# Reshaping a minibinder for nitrogen fixation nifHD region GlnB-like protein 1

The target was nitrogen fixation nifHD region GlnB-like protein 1: MKMIRAILRPDKVEEVVDALSNAGHVALTKMDVIGRGKQKGIRLDNIYYDELPKVMLLLVTPSEEIDDIIEIINETAFTGNFGDGKIFISPVEEAYTVRTRSKGL

The starting minibinder was: MKSVKERVEEALRFWEEYGPELAKELAKAGHPYPEDYVEAMIGALRYMVKKLSRGEVILNAEEQVRIAEKKFRILFEAYLEAKRRERRR

Folding the sequences together gives this model.
């Protein structure tokens, strides 16, 4: 299984969540974050202006579903402009459900 | 004293009203995507207004709006200074 962290434009998040839900990917966590681009800001009297509010979506899913989820996020969140965001994929060794104390998703 | 929601609404009005001028100041400072940055900030503020109007929580809302307020003030002051220098020529 894999963990997906998608850092996205806040005004695209509802569309992405709806598209994921319609494709059967309903379980996720949203986090409000502050992003800074690779440019640490351009000086204007010692001012940094690359910081932007963003939303991070966190999902854990079977590895075979990853390509579908990535495609949905990319297509739905795309504007073609600076700040569209990034998707990070990492392995998850184990998951446990607190209510049932069972292993797995 | 203003609520976080009122501060976000005010910041959104300022960013929307002066967006082109702020983008010009970003371009003068060498930002590679000045219009995109302004549009991204407006989109984030619209999201915050929408979410706060529903009574939903934004955990770092005060910090997010403070960023928008500070960046507006600094860019707008640079715009006004540039206009002042143009009148002296």
């Amino acid at each position: 299984m894999k963990m997906i962290r998608a850092i996205l434009r806040p005004d695209k998040v509802e569309e992405v969540v709806d598209a994921l839900s319609n494709a059967g990917h309903v379980a996720l966590t949203k986090m409000d974050v502050i992003g800074r681009g690779k440019q640490k800001g351009i000086r204007l009297d010692n001012i940094y202006y690359d910081e932007l509010p963003k939303v991070m979506l966190l999902l854990v899913t079977p590895s075979e579903e990853i390509d579908d989820i990535i495609e949905i996020i990319n297509e739905t969140a795309f504007t073609g402009n600076f700040g569209d965001g990034k998707i990070f994929i990492s392995p998850v060794e184990e998951a446990y459900t607190v209510r049932t104390r069972s292993k797995g998703l | 004293m203003k609520s976080v929601k009122e501060r976000v609404e005010e910041a959104l009005r300022f960013w929307e009203e002066y967006g082109p001028e702020l983008a010009k100041e970003l371009a003068k400072a060498g930002h590679p995507y000045p219009e995109d940055y302004v549009e991204a900030m407006i989109g984030a503020l619209r999201y915050m207004v929408k979410k706060l109007s529903r009574g939903e929580v934004i955990l770092n809302a005060e910090e997010q709006v403070r960023i928008a307020e500070k960046k507006f003030r600094i860019l707008f002051e640079a715009y006004l200074e540039a206009k002042r220098r143009e009148r002296r020529r």

Every structure and every effect on binding here was computed, and none has been tested by experiment.

## Binder helices 2 and 3 against the target's loops

The first mutant had threonine in place of Glu39, on binder helix 2. Predicted binding was essentially unchanged. The glutamate had only grazed target Asn81, and the shorter threonine found no steady partner, so this position seemed to contribute little. Helix 3 picked up some contacts without evident benefit. The starting design remained the reference, meaning the best design so far, on which each new mutant was built and against which it was judged.

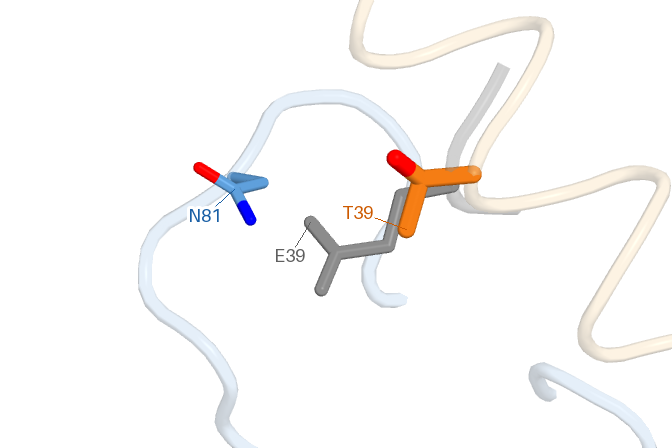
Threonine in place of binder Glu39 near target Asn81, with the old side chain gray, the new one orange and the target blue. Dashes in these pictures mark polar contacts in a single prediction; the discussion ignores those that don't recur across predictions.

Next came two swaps together, threonine in place of Asp36 on helix 2 and phenylalanine in place of Ile74 on helix 3. This mutant scored about level with the reference and was set aside. Threonine only brushed target Asn81, where aspartate had rested against it. Phenylalanine kept the isoleucine's contacts with target Leu44 and Ile47 and also reached Asp45, suggesting that one hydrophobic side chain could stand in for the other.

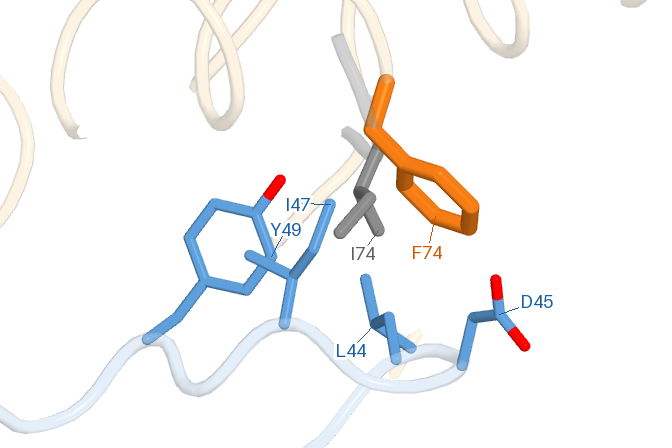
Phenylalanine in place of binder Ile74, with target Leu44, Asp45, Ile47 and Tyr49.

With asparagine in place of Gly43 on helix 2 and arginine in place of Gln64 on helix 3, the binder was predicted to bind far worse. Gly43 had sat just within reach of target Asp11, and Gln64 had leaned on target Pro53. The mutant could not be placed reliably on the target, so there were no new contacts to read. Both swaps added bulk, which made crowding plausible, but neither could be blamed individually.

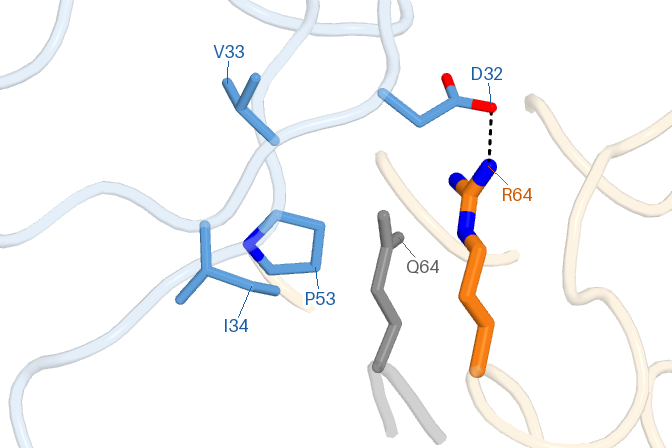
Arginine in place of binder Gln64, with target Asp32, Val33, Ile34 and Pro53.

What about aspartate in place of Tyr37 on helix 2, together with glutamate in place of Ile74? Predicted binding was sharply reduced, and again no trustworthy arrangement emerged. Tyr37 had hydrogen-bonded to the backbone of target Tyr49 and Glu51 while lying against Tyr49, Asp50 and Leu52. Ile74 had met target Leu44 and Ile47. The pair probably sacrificed this packing while bringing negative charge toward an already acidic loop.

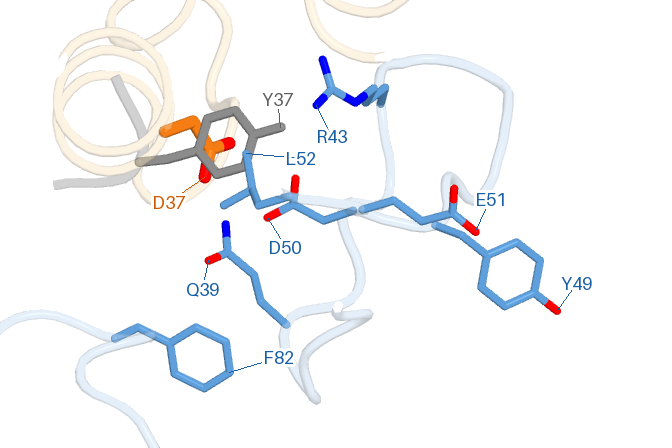
Aspartate in place of binder Tyr37, with target residues including Tyr49, Asp50, Glu51 and Leu52.

Glutamine in place of Ala40, on helix 2, was expected to enhance affinity. Alanine had reached only target Leu52. Glutamine kept that contact, extended to target Arg9, and formed hydrogen bonds with target Lys54 and the backbone of Phe82. Its length and amide tip apparently suited a spot where polar groups lay just beyond a hydrophobic surface. Although helix 3 lost its contacts with target Ile34, this mutant became the reference.

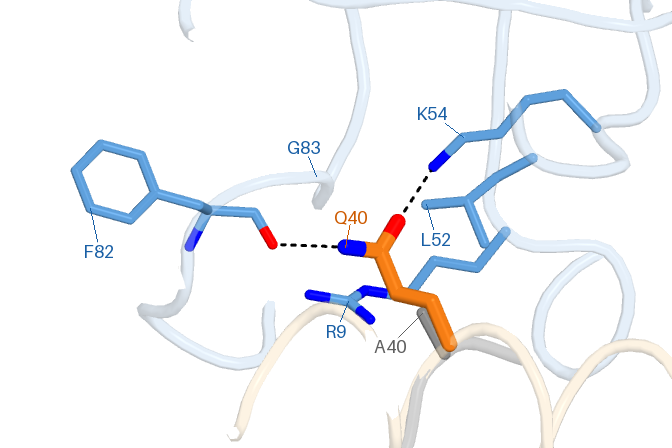
Glutamine in place of binder Ala40, with target Arg9, Leu52, Lys54, Phe82 and Gly83.

## Around the binder's first loop

The following mutant carried methionine in place of Tyr33, in the loop after helix 1, and glutamate in place of Asp36. It scored below the reference. The immediate partners offered no explanation, since methionine still touched target Gln39 and Phe82, and glutamate still touched target Asn81. Nearby, however, binder Leu26 and His31 lost interactions with target Tyr49, and binder Ala29 left target Leu44. The cost may have come from this wider shift.

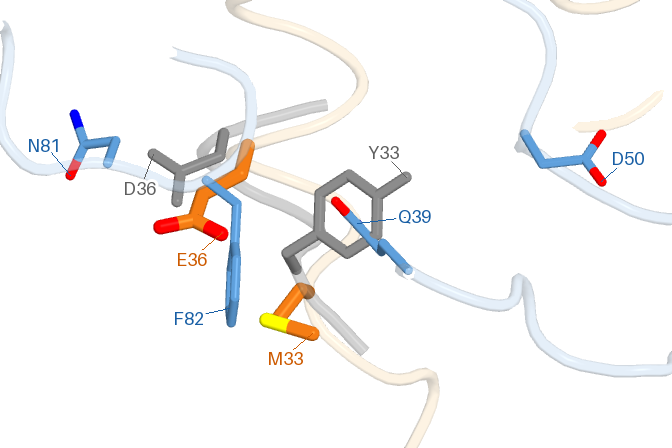
Methionine in place of binder Tyr33 and glutamate in place of Asp36, with target Gln39, Asp50, Asn81 and Phe82.

On helix 1, glutamate in place of Ala29 was predicted to destabilize the complex. The alanine's methyl group had nestled against target Leu44, whereas the glutamate held no lasting contact. Binder Leu26 and His31 also let go of target Tyr49. A charged side chain was presumably a poor substitute in that small hydrophobic contact.

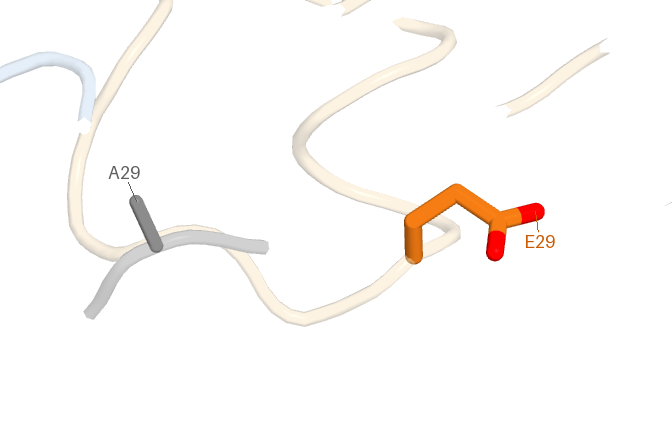
Glutamate in place of binder Ala29, with the old binder laid onto the new pose and no target residue near enough to draw.

Glutamate in place of Ala29 was then combined with alanine in place of Gln64. This mutant was predicted to bind better, and both swaps entered the reference. Glu29 now lay against target Tyr48, and Ala64 retained the contact with target Pro53. The same interactions with target Tyr49 disappeared, but binder His31 gained a hydrogen bond to target Asp50.

Because Glu29 alone had been unfavorable, the comparison pointed to Ala64 as the helpful swap, at least alongside Glu29. Perhaps a small side chain let helix 3 settle more comfortably against the proline ring.

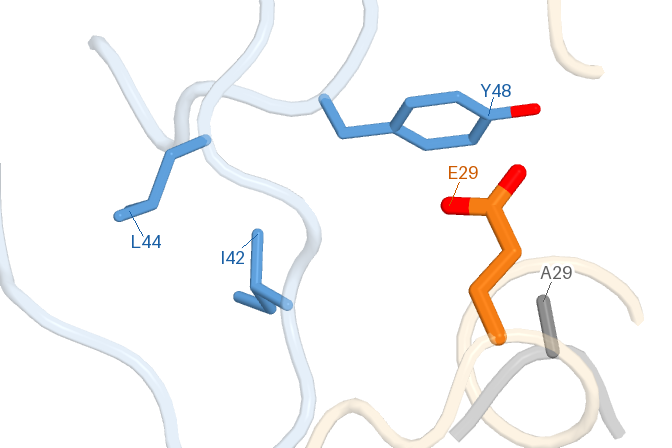
Glutamate in place of binder Ala29, with target Ile42, Leu44 and Tyr48.

## The binder's two loops and helix 3

Histidine in place of Pro32 in the first loop, with lysine in place of Ile58 in the second, scored far below the reference. Proline had rested on target Gln39, while histidine merely skimmed target Ile42. Lysine made a salt bridge with target Asp32, but binder Tyr47 lost its hydrogen bond to that aspartate, and binder His31 lost its bond to target Asp50. A loosened first loop or competition for the aspartate could each have contributed.

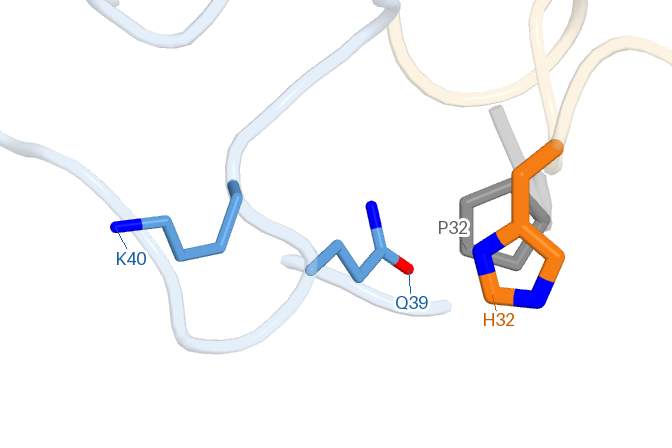
Histidine in place of binder Pro32, with target Gln39 and Lys40.

Another mutant put glutamine in place of Leu59 in the second loop and glutamine in place of Lys71 on helix 3. Predicted binding was improved. In the reference, both old residues had made only glancing contacts. Gln59 now used its backbone to hydrogen-bond with target Asp32, and Gln71 settled against target Tyr49. Binder His31 also traded its bond with target Asp50 for one with the backbone of target Arg43. Better seating at either site might explain the gain, and the two swaps were carried forward together.

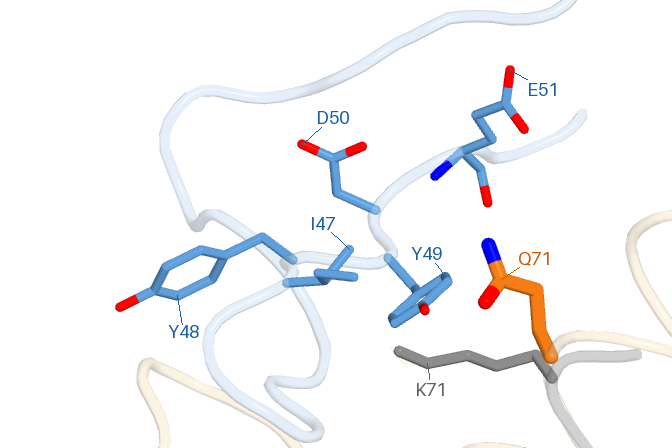
Glutamine in place of binder Lys71, with the target stretch from Ile47 to Glu51.

Leucine in place of Asp36, with tryptophan in place of Ile74, was expected to reduce affinity. Leucine made fuller contact with target Asn81 and Phe82 than aspartate had. But isoleucine had by now spanned target Ile42, Leu44 and Tyr49, and tryptophan kept only Tyr49. Its double ring may have fitted this patch poorly, although the smaller phenylalanine had been tolerated earlier and the leucine's share could not be separated out.

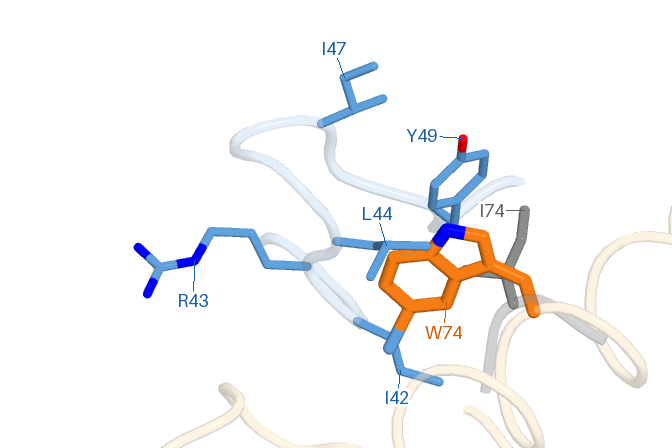
Tryptophan in place of binder Ile74, with target Ile42, Arg43, Leu44, Ile47 and Tyr49.

Each loop then received an aromatic ring, with phenylalanine in place of Pro32 and phenylalanine in place of Asn60. The pair was predicted to destabilize the complex severely. Binder residue 32 moved from target Tyr48 to Lys40. Asn60 had touched target Asp32 and hydrogen-bonded to its backbone, whereas Phe60, with no polar group on its side chain, hardly reached it. Helix 3 also lost contacts with target Ile34 and Pro53. Losing the proline's rigidity, the asparagine's bond or both may have unseated the binder.

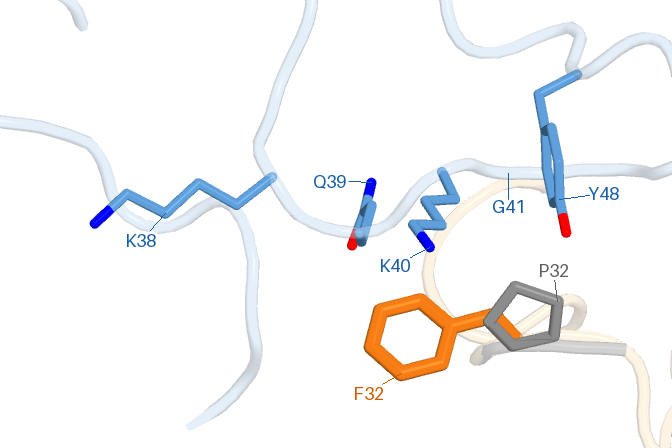
Phenylalanine in place of binder Pro32, with target Lys38, Gln39, Lys40, Gly41 and Tyr48.

## Helix 2 opposite target Asp11 and Lys30

On helix 2, asparagine in place of Met41 and arginine in place of Gly43 gave a mutant predicted to bind much worse. Methionine had covered target Leu52 and Pro53, while the shorter, polar asparagine kept only Leu52. Arginine formed a salt bridge with target Asp11 but also approached the positive charge of target Arg9. Binder Tyr37 lost its hold on target Glu51 and Leu52. Poorer packing and repulsion probably outweighed the new charge pair.

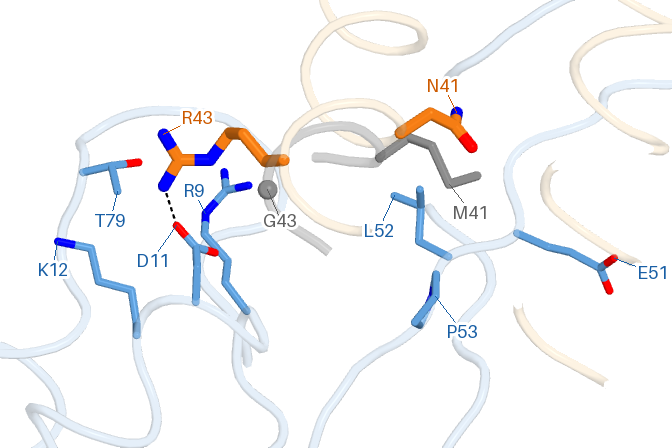
Asparagine in place of binder Met41 and arginine in place of Gly43, with target residues including Arg9, Asp11, Leu52 and Pro53.

Tyrosine in place of Gly43, on its own, scored below the reference. The ring lay against target Asp11, which glycine had scarcely reached. One helical turn away, though, binder Tyr47 lost both its hydrogen bond to target Asp32 and its packing against target Val55. The added contact seemed to come at the expense of a more useful neighbor.

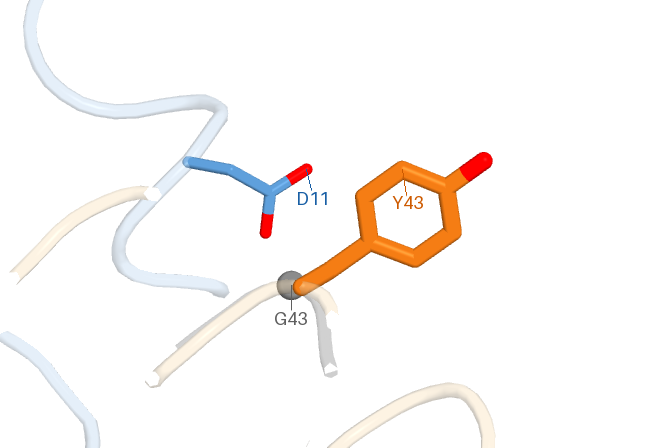
Tyrosine in place of binder Gly43, with target Asp11.

Further along helix 2, glutamate in place of Lys51 left predicted binding about the same. Lysine had sat near the like charge of target Lys30. Glutamate turned that into a salt bridge, and binder Tyr47 gained a hydrogen bond to the same lysine. These contacts did not explain the flat result, though charge pairs often yield little when water competes for them. The reference kept Lys51.

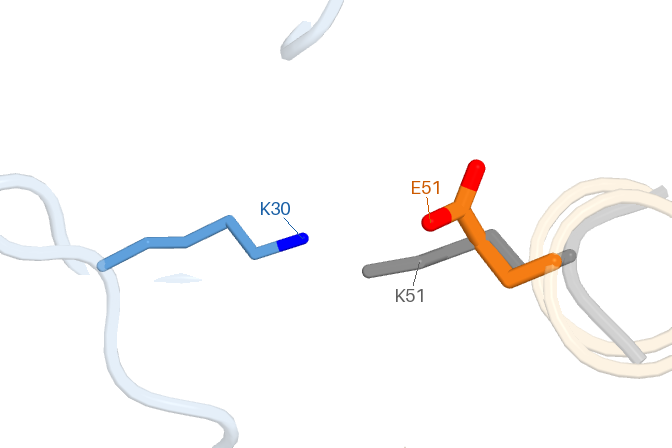
Glutamate in place of binder Lys51, with target Lys30.

With serine in place of Gly43, predicted binding was reduced. Like glycine, serine only brushed target Asp11. Binder Glu39 gained a salt bridge with target Arg9, but binder Tyr47 again lost its bond to target Asp32, and binder Ile74 slipped off target Ile42. Since a small side chain and a large one had both disturbed Tyr47, this position probably fitted best with none.

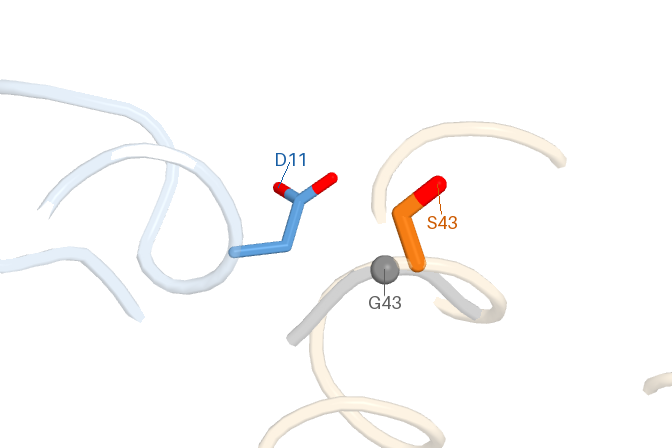
Serine in place of binder Gly43, with target Asp11.

## The interface as a whole

The best design overall carried glutamate in place of Ala29, alanine in place of Gln64, and glutamine in place of each of Ala40, Leu59 and Lys71. It was predicted to bind far better than the starting design.

Its sequence was: MKSVKERVEEALRFWEEYGPELAKELAKEGHPYPEDYVEQMIGALRYMVKKLSRGEVIQNAEEAVRIAEKQFRILFEAYLEAKRRERRR

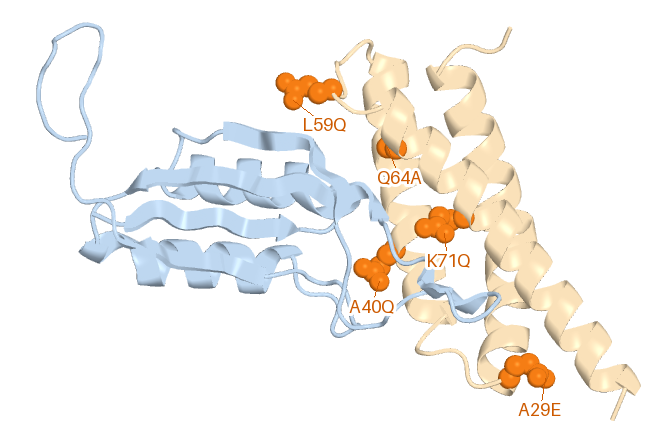
The whole final complex, with the target pale blue, the binder pale orange and the side chains that differ from the start as orange spheres.

So what did this target want from a binder? The predictions favored packing around target Leu52 and Pro53, supplied by an aromatic Tyr37, a hydrophobic Met41 and small alanines at binder positions 44 and 64. Beside these, they favored glutamine at 40, long enough to hydrogen-bond with target Lys54. Binder Ile74 provided a hydrophobic side chain of moderate size for target Ile42, Leu44 and Tyr49, with Gln71 alongside.

Polar contacts completed the modelled interface. Target Asp32 made hydrogen bonds with binder Tyr47, Asn60 and the backbone of Gln59. Target Glu14 paired with binder Lys50 and Arg54, although those two positions were never varied.

The predictions argued most directly against adding a side chain at binder Gly43. With less certainty, because the swaps came in pairs, they disfavored replacing Pro32 or Asn60, putting acids at 37 and 74, making 41 polar, and placing arginine at 64 or tryptophan at 74. They also gave little reason to chase new salt bridges, especially at the cost of existing packing and hydrogen bonds.